Design review of a minibinder against a Luteibacter cysteine hydrolase family protein

The starting design was a 70-residue helical minibinder that sat with its first and third helices against a largely helical patch of the target, a cysteine hydrolase family protein from Luteibacter.

Target sequence: MSQTQDRPALLILDVFNTFDFPGGDALYRHALPAVDRIRRLRERFHRKRLPVIFVNDLLGHWEYGFDQLVDHVAASGPHGMSMVRALKPDERDLRLLKPRHSAFFETALPSLLHHLETRQIVVTGIAGDSCVLCTVLDAYVRGFEAIVPTDATASQTVERNDRVLAHLRETCAVRTPASADVLPD

Starting binder sequence: NKISDMSYILFQIALQFGIEFREKLPYKSKWLDLRIKKLKEAIENNDARRAQKFAKKLLEVIRKEERRLQ

The predicted pose of the binder on its target:
Amino acid sequence: MSQTQDRPALLILDVFNTFDFPGGDALYRHALPAVDRIRRLRERFHRKRLPVIFVNDLLGHWEYGFDQLVDHVAASGPHGMSMVRALKPDERDLRLLKPRHSAFFETALPSLLHHLETRQIVVTGIAGDSCVLCTVLDAYVRGFEAIVPTDATASQTVERNDRVLAHLRETCAVRTPASADVLPD
Amino acid sequence: NKISDMSYILFQIALQFGIEFREKLPYKSKWLDLRIKKLKEAIENNDARRAQKFAKKLLEVIRKEERRLQ
């Protein structure tokens, strides 16, 4: 049958971060298990030839392209290096920089999703209570179906992350399955 | 009655999207104008129930206009 959800896209938000800010260490520690789940999802999407889109905050570097931003993060210290080693984009991945929290705000993401004919997005990354929240709310308003795997997002605390997921379920009917249940083999 | 922090974000995103949609619409829509106005008023009055109502109605009007433009 047709594919009303026939080509979901994986969105990977803000995984390239230096973590050099108050609370950054806590976010990093909670992000590590989520990054492992995101890596597995990305492999699954690649195997199924489905789009994987990295959307990353430009971190104040308006002069950088995406790969320069990744190099900057890798050079910033062991936390940033760890994230780059885990998830560095390759030729199979799409990539966008964003100036604010939402991946939709002043980015090409709406045009890209239209080009891909994608109405369903799987939203992952950090922080759950910041960029993930804003992106999912924006997706809802724009008429996309968002799925947010519970174990593929992270906030500075588990409690803050759980509160966001509950809000999204209650307010926007967002599905929050385990990442293993997204496109299972 | 009061708008929670996370709901406020949703209502502001819906309002902004509605305004941007109206600016791109090649004709005037009386219902779109009304829904934008009512949502804005509900947010200003910190009225969660009315904001939820008019955010929903705004999104419904936008969906109808999108179908009309196809």

Along binder helix 1, Met6 lay against the target's Leu133, Val164 and His167, while Ile9, Leu10, Ile13 and Phe17 together covered the target's Leu137, Asp138, Tyr140, Val141 and Arg142. From binder helix 3, Leu59 met target Val141, and Arg63 hydrogen-bonded to the target backbone at Tyr140 and Val141. All structures and binding changes here were computed by a model, not measured.

1. Met6Phe/Leu59Met/Arg63Tyr was predicted to weaken binding greatly. The variant could not be placed reliably, so its contacts were unknown. A rigid ring may have fitted poorly where Met6 met the target's Leu133, Val164 and His167, and tyrosine may have lost Arg63's backbone hydrogen bonds. The starting design remained the current lead.

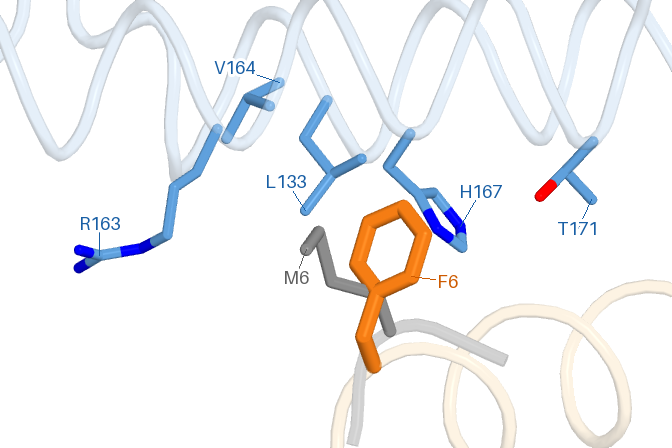
Met6Phe is overlaid on the earlier pose near target Leu133, Val164 and His167, with the old side chain gray, the new one orange and target residues blue. Each close-up shows one of several predicted models, with close polar atoms joined by dashes; some don't hold up in repeat predictions, and the text doesn't count them.

2. With Met6Phe/Phe17Glu/Arg63Tyr, predicted affinity decreased sharply. Again no dependable pose emerged. Glutamate removed the ring that had covered target Val141 and Arg142, although the replacements shared with round 1 could equally have been responsible.

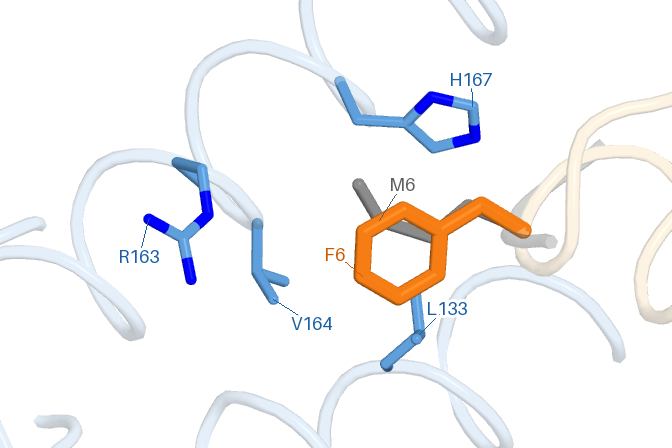
Met6Phe is laid onto the earlier pose beside target Leu133, Arg163, Val164 and His167.

3. Ile13Lys/Phe17Tyr/Gln52Phe was expected to be a much stronger binder and became the current lead. Ile13 had set a hydrocarbon against the target's acidic Asp138. Lys13 formed a salt bridge with it, kept target Leu137 and traded Val141 for Cys134, plausibly because lysine offers both a nonpolar stem and a charged tip. Tyr17 retained the old ring's partners, and Phe52 on helix 3 reached target Thr171, where glutamine had made no lasting contact. The gain could not be assigned to any one replacement.

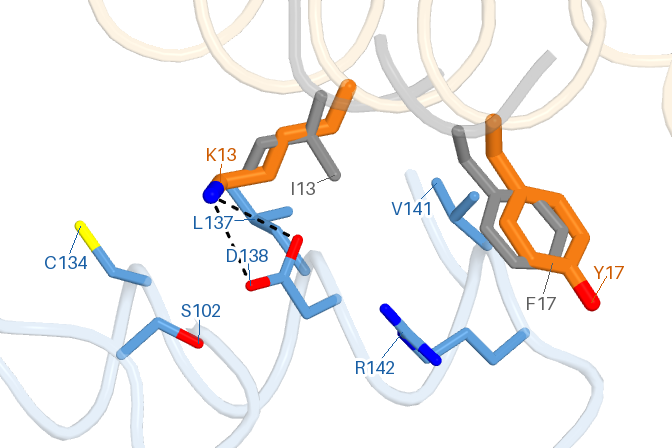
Ile13Lys and Phe17Tyr are shown with target Cys134, Leu137, Asp138, Val141 and Arg142.

4. The predicted effect of Ser7Asn/Phe52Asp/Arg63Met was strongly negative. Asp52 lost the contact with target Thr171, and Met63, whose side chain cannot donate hydrogen bonds, let go of the target backbone. Asn7 only grazed target His167 and Thr171. The losses along helix 3 were the likeliest cause.

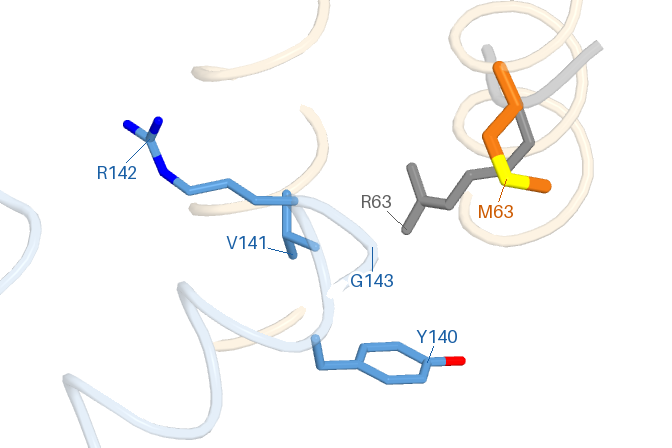
Arg63Met is shown beside target Tyr140, Val141, Arg142 and Gly143.

5. Ser4Asp/Leu10Phe/Gln12Met increased predicted affinity and was carried forward. Like leucine, Phe10 lay against target Leu137 and Tyr140, but it met Val141 in place of Cys172. The binder's Lys56 also gained a hydrogen bond to target Tyr140. Positions 4, in a loop, and 12, on helix 1, had no stable target contact before or after, so better filling of the hydrophobic patch by the ring was a reasonable inference.

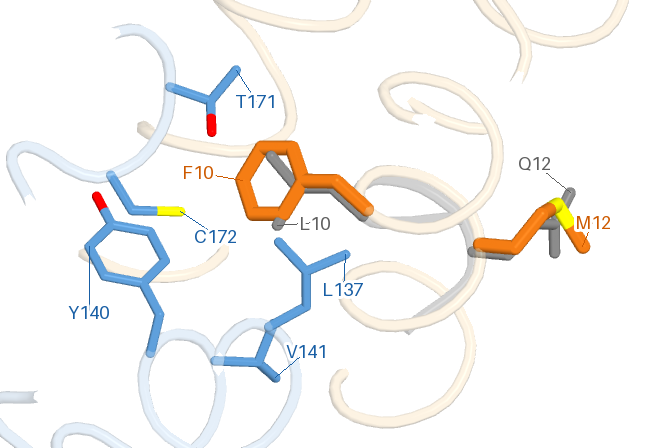
Leu10Phe and Gln12Met are shown with target Leu137, Tyr140, Val141 and Cys172.

6. Ile9Leu/Gln16Tyr/Lys40Glu was far less likely to bind, by the model. Of the original residues, only Ile9 had engaged the target, at Leu137, and the variant had no trustworthy placement. Leucine's different branching may have mattered, but the contacts did not explain so large a drop.

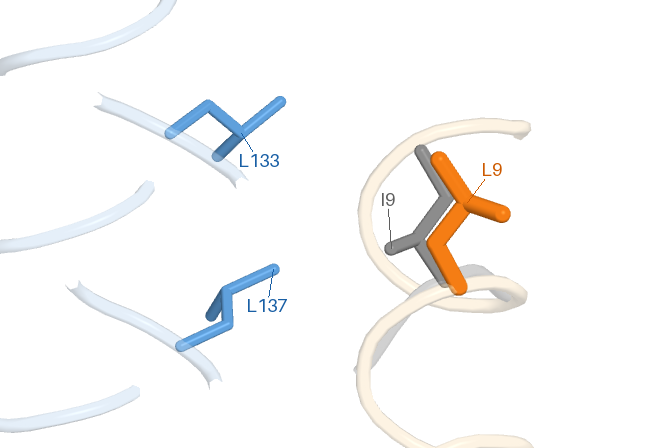
Ile9Leu is superimposed on the earlier pose next to target Leu133 and Leu137.

7. For Lys13Met/Ala14Pro/Phe52Ile, predicted affinity decreased steeply. The binding mode became uncertain. Methionine could not reproduce Lys13's salt bridge to target Asp138, proline probably disrupted helix 1 close to target Val141, and isoleucine removed the ring resting on target Thr171.

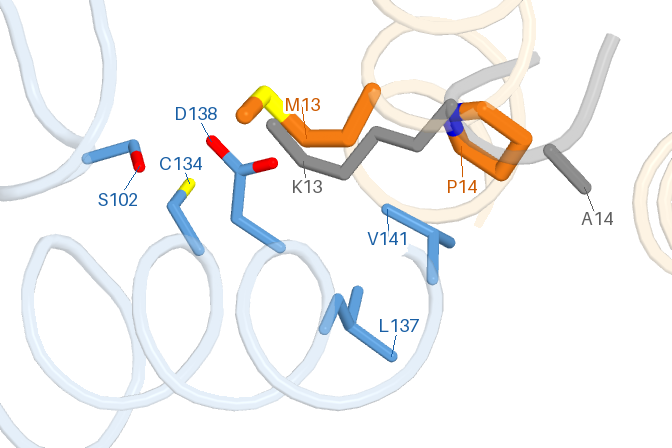
Lys13Met and Ala14Pro appear with target Cys134, Leu137, Asp138 and Val141.

8. Trp31Glu/Glu60Lys/Ile62Leu was predicted to strengthen binding and became the current lead. Position 31 on helix 2 and positions 60 and 62 on helix 3 made no persistent target contact in either design. The binder's Arg63 gained contact with target Gly143 and lost its backbone hydrogen bond to Tyr140, keeping the one to Val141. These changes did not clearly explain the gain, which may have come through the binder's fold or charge.

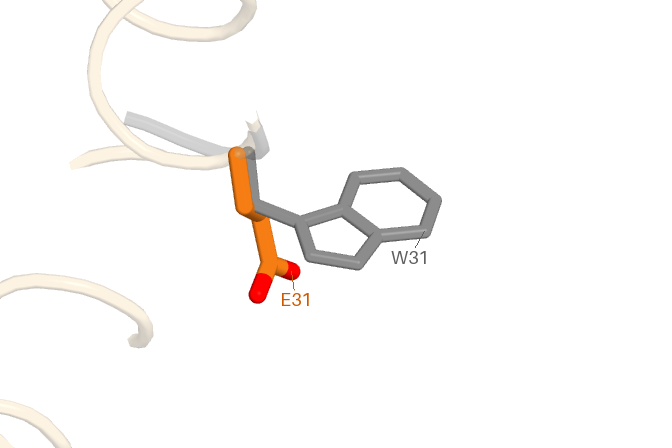
Trp31Glu is shown with no target residue near enough to draw.

9. Ser7His/Ile9Trp/Lys56Ser was expected to be a much weaker binder. The model found no convincing arrangement for it. Serine was probably too short to preserve Lys56's hydrogen bonds to target Tyr140 and the Thr171 backbone, while the larger residues at 7 and 9 may have crowded target His167 and Leu137.

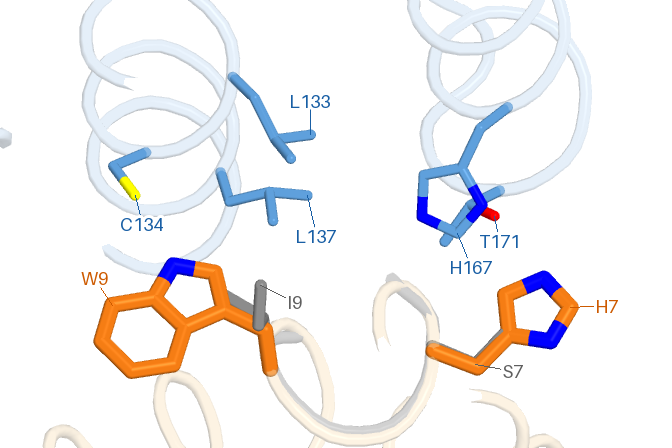
Ile9Trp and Ser7His are overlaid on the earlier pose near target Leu133, Leu137, His167 and Thr171.

10. Phe10His/Lys13Arg/Ala14Ser had a large negative predicted effect. The binder shifted, and His10 gave up target Tyr140 and Val141 while picking up His167. Arg13 still paired with target Asp138 but left Leu137, and Ser14, like alanine, only brushed Val141. The binder's Lys56 lost its bond to the target backbone at Thr171, although Arg63 regained one at Tyr140. A salt bridge was apparently not enough without the nonpolar packing around it.

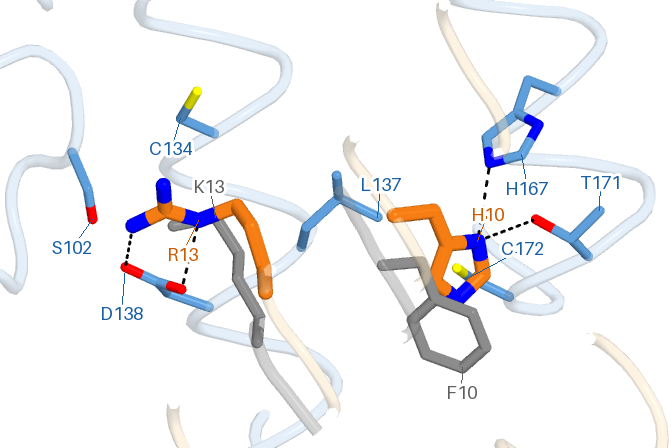
Phe10His and Lys13Arg are shown among target Cys134, Leu137, Asp138, His167 and Thr171.

11. By the model, Ser7Ala/Phe10Met/Arg63His was much less likely to bind. With no reliable pose, only the old contacts offered clues. Ser7 had scarcely met the target, so suspicion fell on losing Phe10's broad ring and Arg63's long reach to the target backbone at Val141.

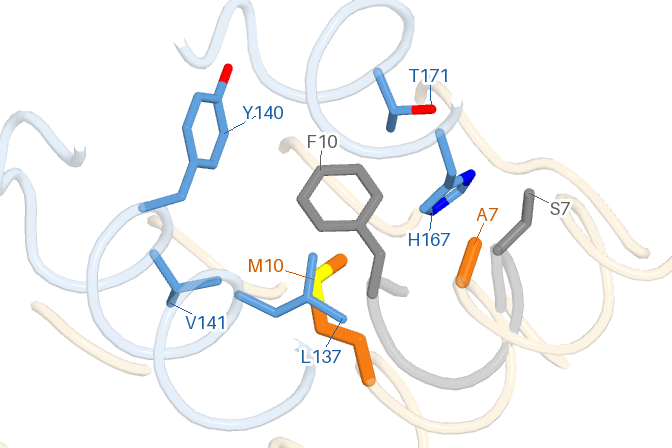
Phe10Met and Ser7Ala appear beside target Leu137, Tyr140, Val141, His167 and Thr171.

12. Phe10Gln/Lys56Met/Arg63Glu was predicted to weaken binding severely. Its position on the target was unresolved. Glutamine put a polar group at the hydrophobic centre of the interface, and neither methionine nor glutamate could donate the hydrogen bonds that helix 3 had made. Any of these could have contributed.

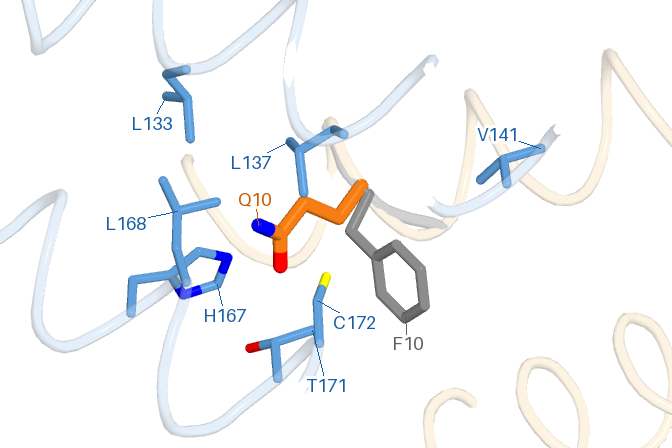
Phe10Gln is laid onto the earlier pose near target Leu137, Val141, Thr171 and Cys172.

13. With Lys13Arg/Tyr17Pro/Arg63Glu, predicted affinity decreased greatly. No credible complex was obtained. Proline removed the ring on target Val141 and Arg142 and may have distorted helix 1, while Glu63 would be a poor partner for backbone carbonyls. As in round 10, arginine at 13 was not tested alone.

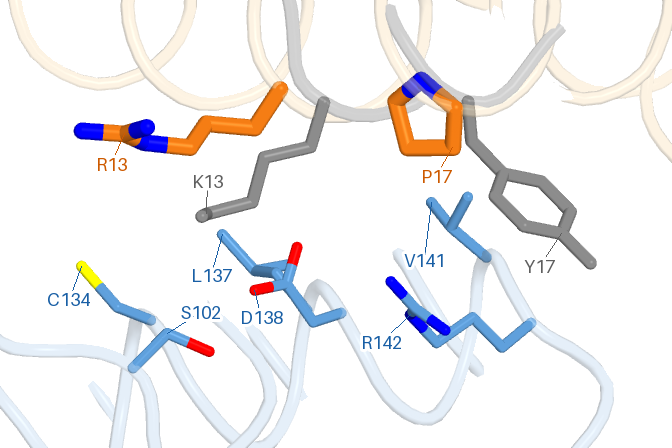
Lys13Arg and Tyr17Pro are superimposed on the earlier pose with target Cys134, Asp138, Val141 and Arg142.

14. Met6Leu/Phe10Tyr/Tyr17Leu was expected to be a far weaker binder. In an altered pose, Leu6 only skimmed target Leu133 and Val164, Tyr10 held only Leu137, and Leu17 had no stable partner. The binder's Ile9 also lost its packing, and Lys56 and Arg63 lost their bonds to the target backbone. Modest replacements together seemed to have loosened both helices' hold.

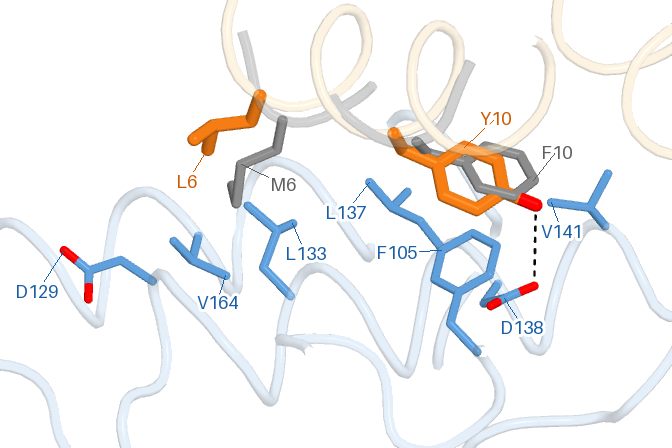
Phe10Tyr and Met6Leu are shown near target Leu133, Leu137, Val141 and Val164, with the old binder laid onto the new pose.

15. The predicted effect of Ala14Gln/Phe52Met/Leu59Phe was strongly negative. The binder moved: Met52 met target Leu137 instead of Thr171, Phe59 kept Val141 but lost Tyr140, and Gln14 lacked alanine's light touch on Val141. Larger side chains at 14 and 59 may have displaced the binder around target Val141.

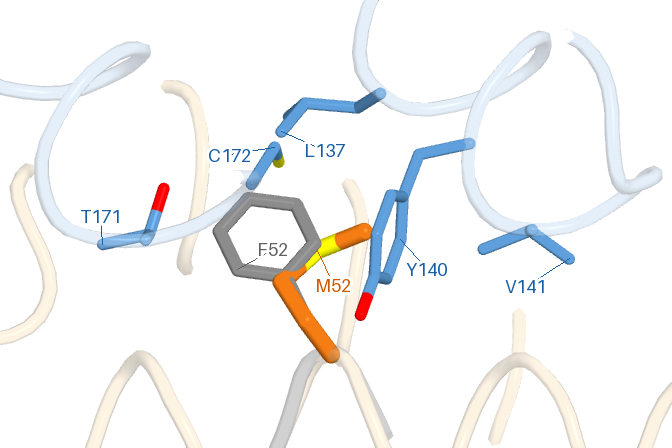
Phe52Met is shown with target Leu137, Tyr140, Val141 and Thr171, with the old binder laid onto the new pose.

The best design was the lead from round 8, which carried Ser4Asp/Leu10Phe/Gln12Met/Ile13Lys/Phe17Tyr/Trp31Glu/Gln52Phe/Glu60Lys/Ile62Leu. It was expected to be a much stronger binder than the start, and its interface was predicted with confidence.

Final binder sequence: NKIDDMSYIFFMKALQYGIEFREKLPYKSKELDLRIKKLKEAIENNDARRAFKFAKKLLKVLRKEERRLQ

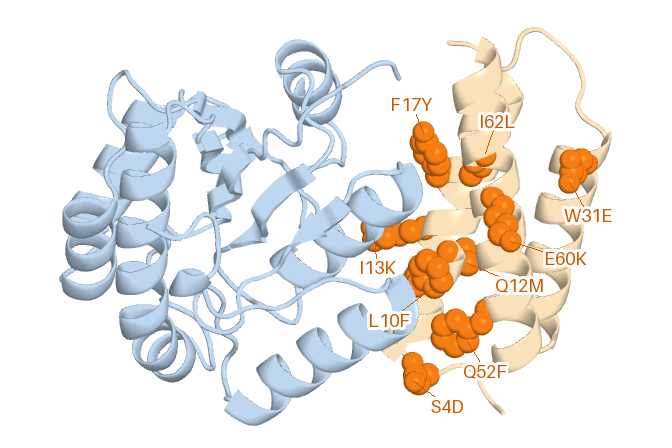
The whole final complex is shown with the target pale blue, the binder pale orange and side chains that differ from the start as orange spheres.

The predictions favored a hydrophobic face over target Leu137 and Val141, flanked by long basic side chains. On binder helix 1, that meant flexible Met6 against target Leu133, Arg163, Val164 and His167, Ile9 and aromatic Phe10 at the centre, Lys13 pairing with target Asp138, and a ring at 17 over target Val141 and Arg142. On helix 3, it meant Phe52 on target Thr171, Leu59 on target Tyr140 and Val141, and Lys56 and Arg63 as hydrogen-bond donors able to reach the target backbone.

The predictions disfavored variants with proline in helix 1, more polar residues at 10, added bulk at 6, 9 or 59, or the loss of Lys13, Phe52, Lys56 or Arg63. Because replacements always came in groups, these preferences were inferred from combinations and not established for any single position.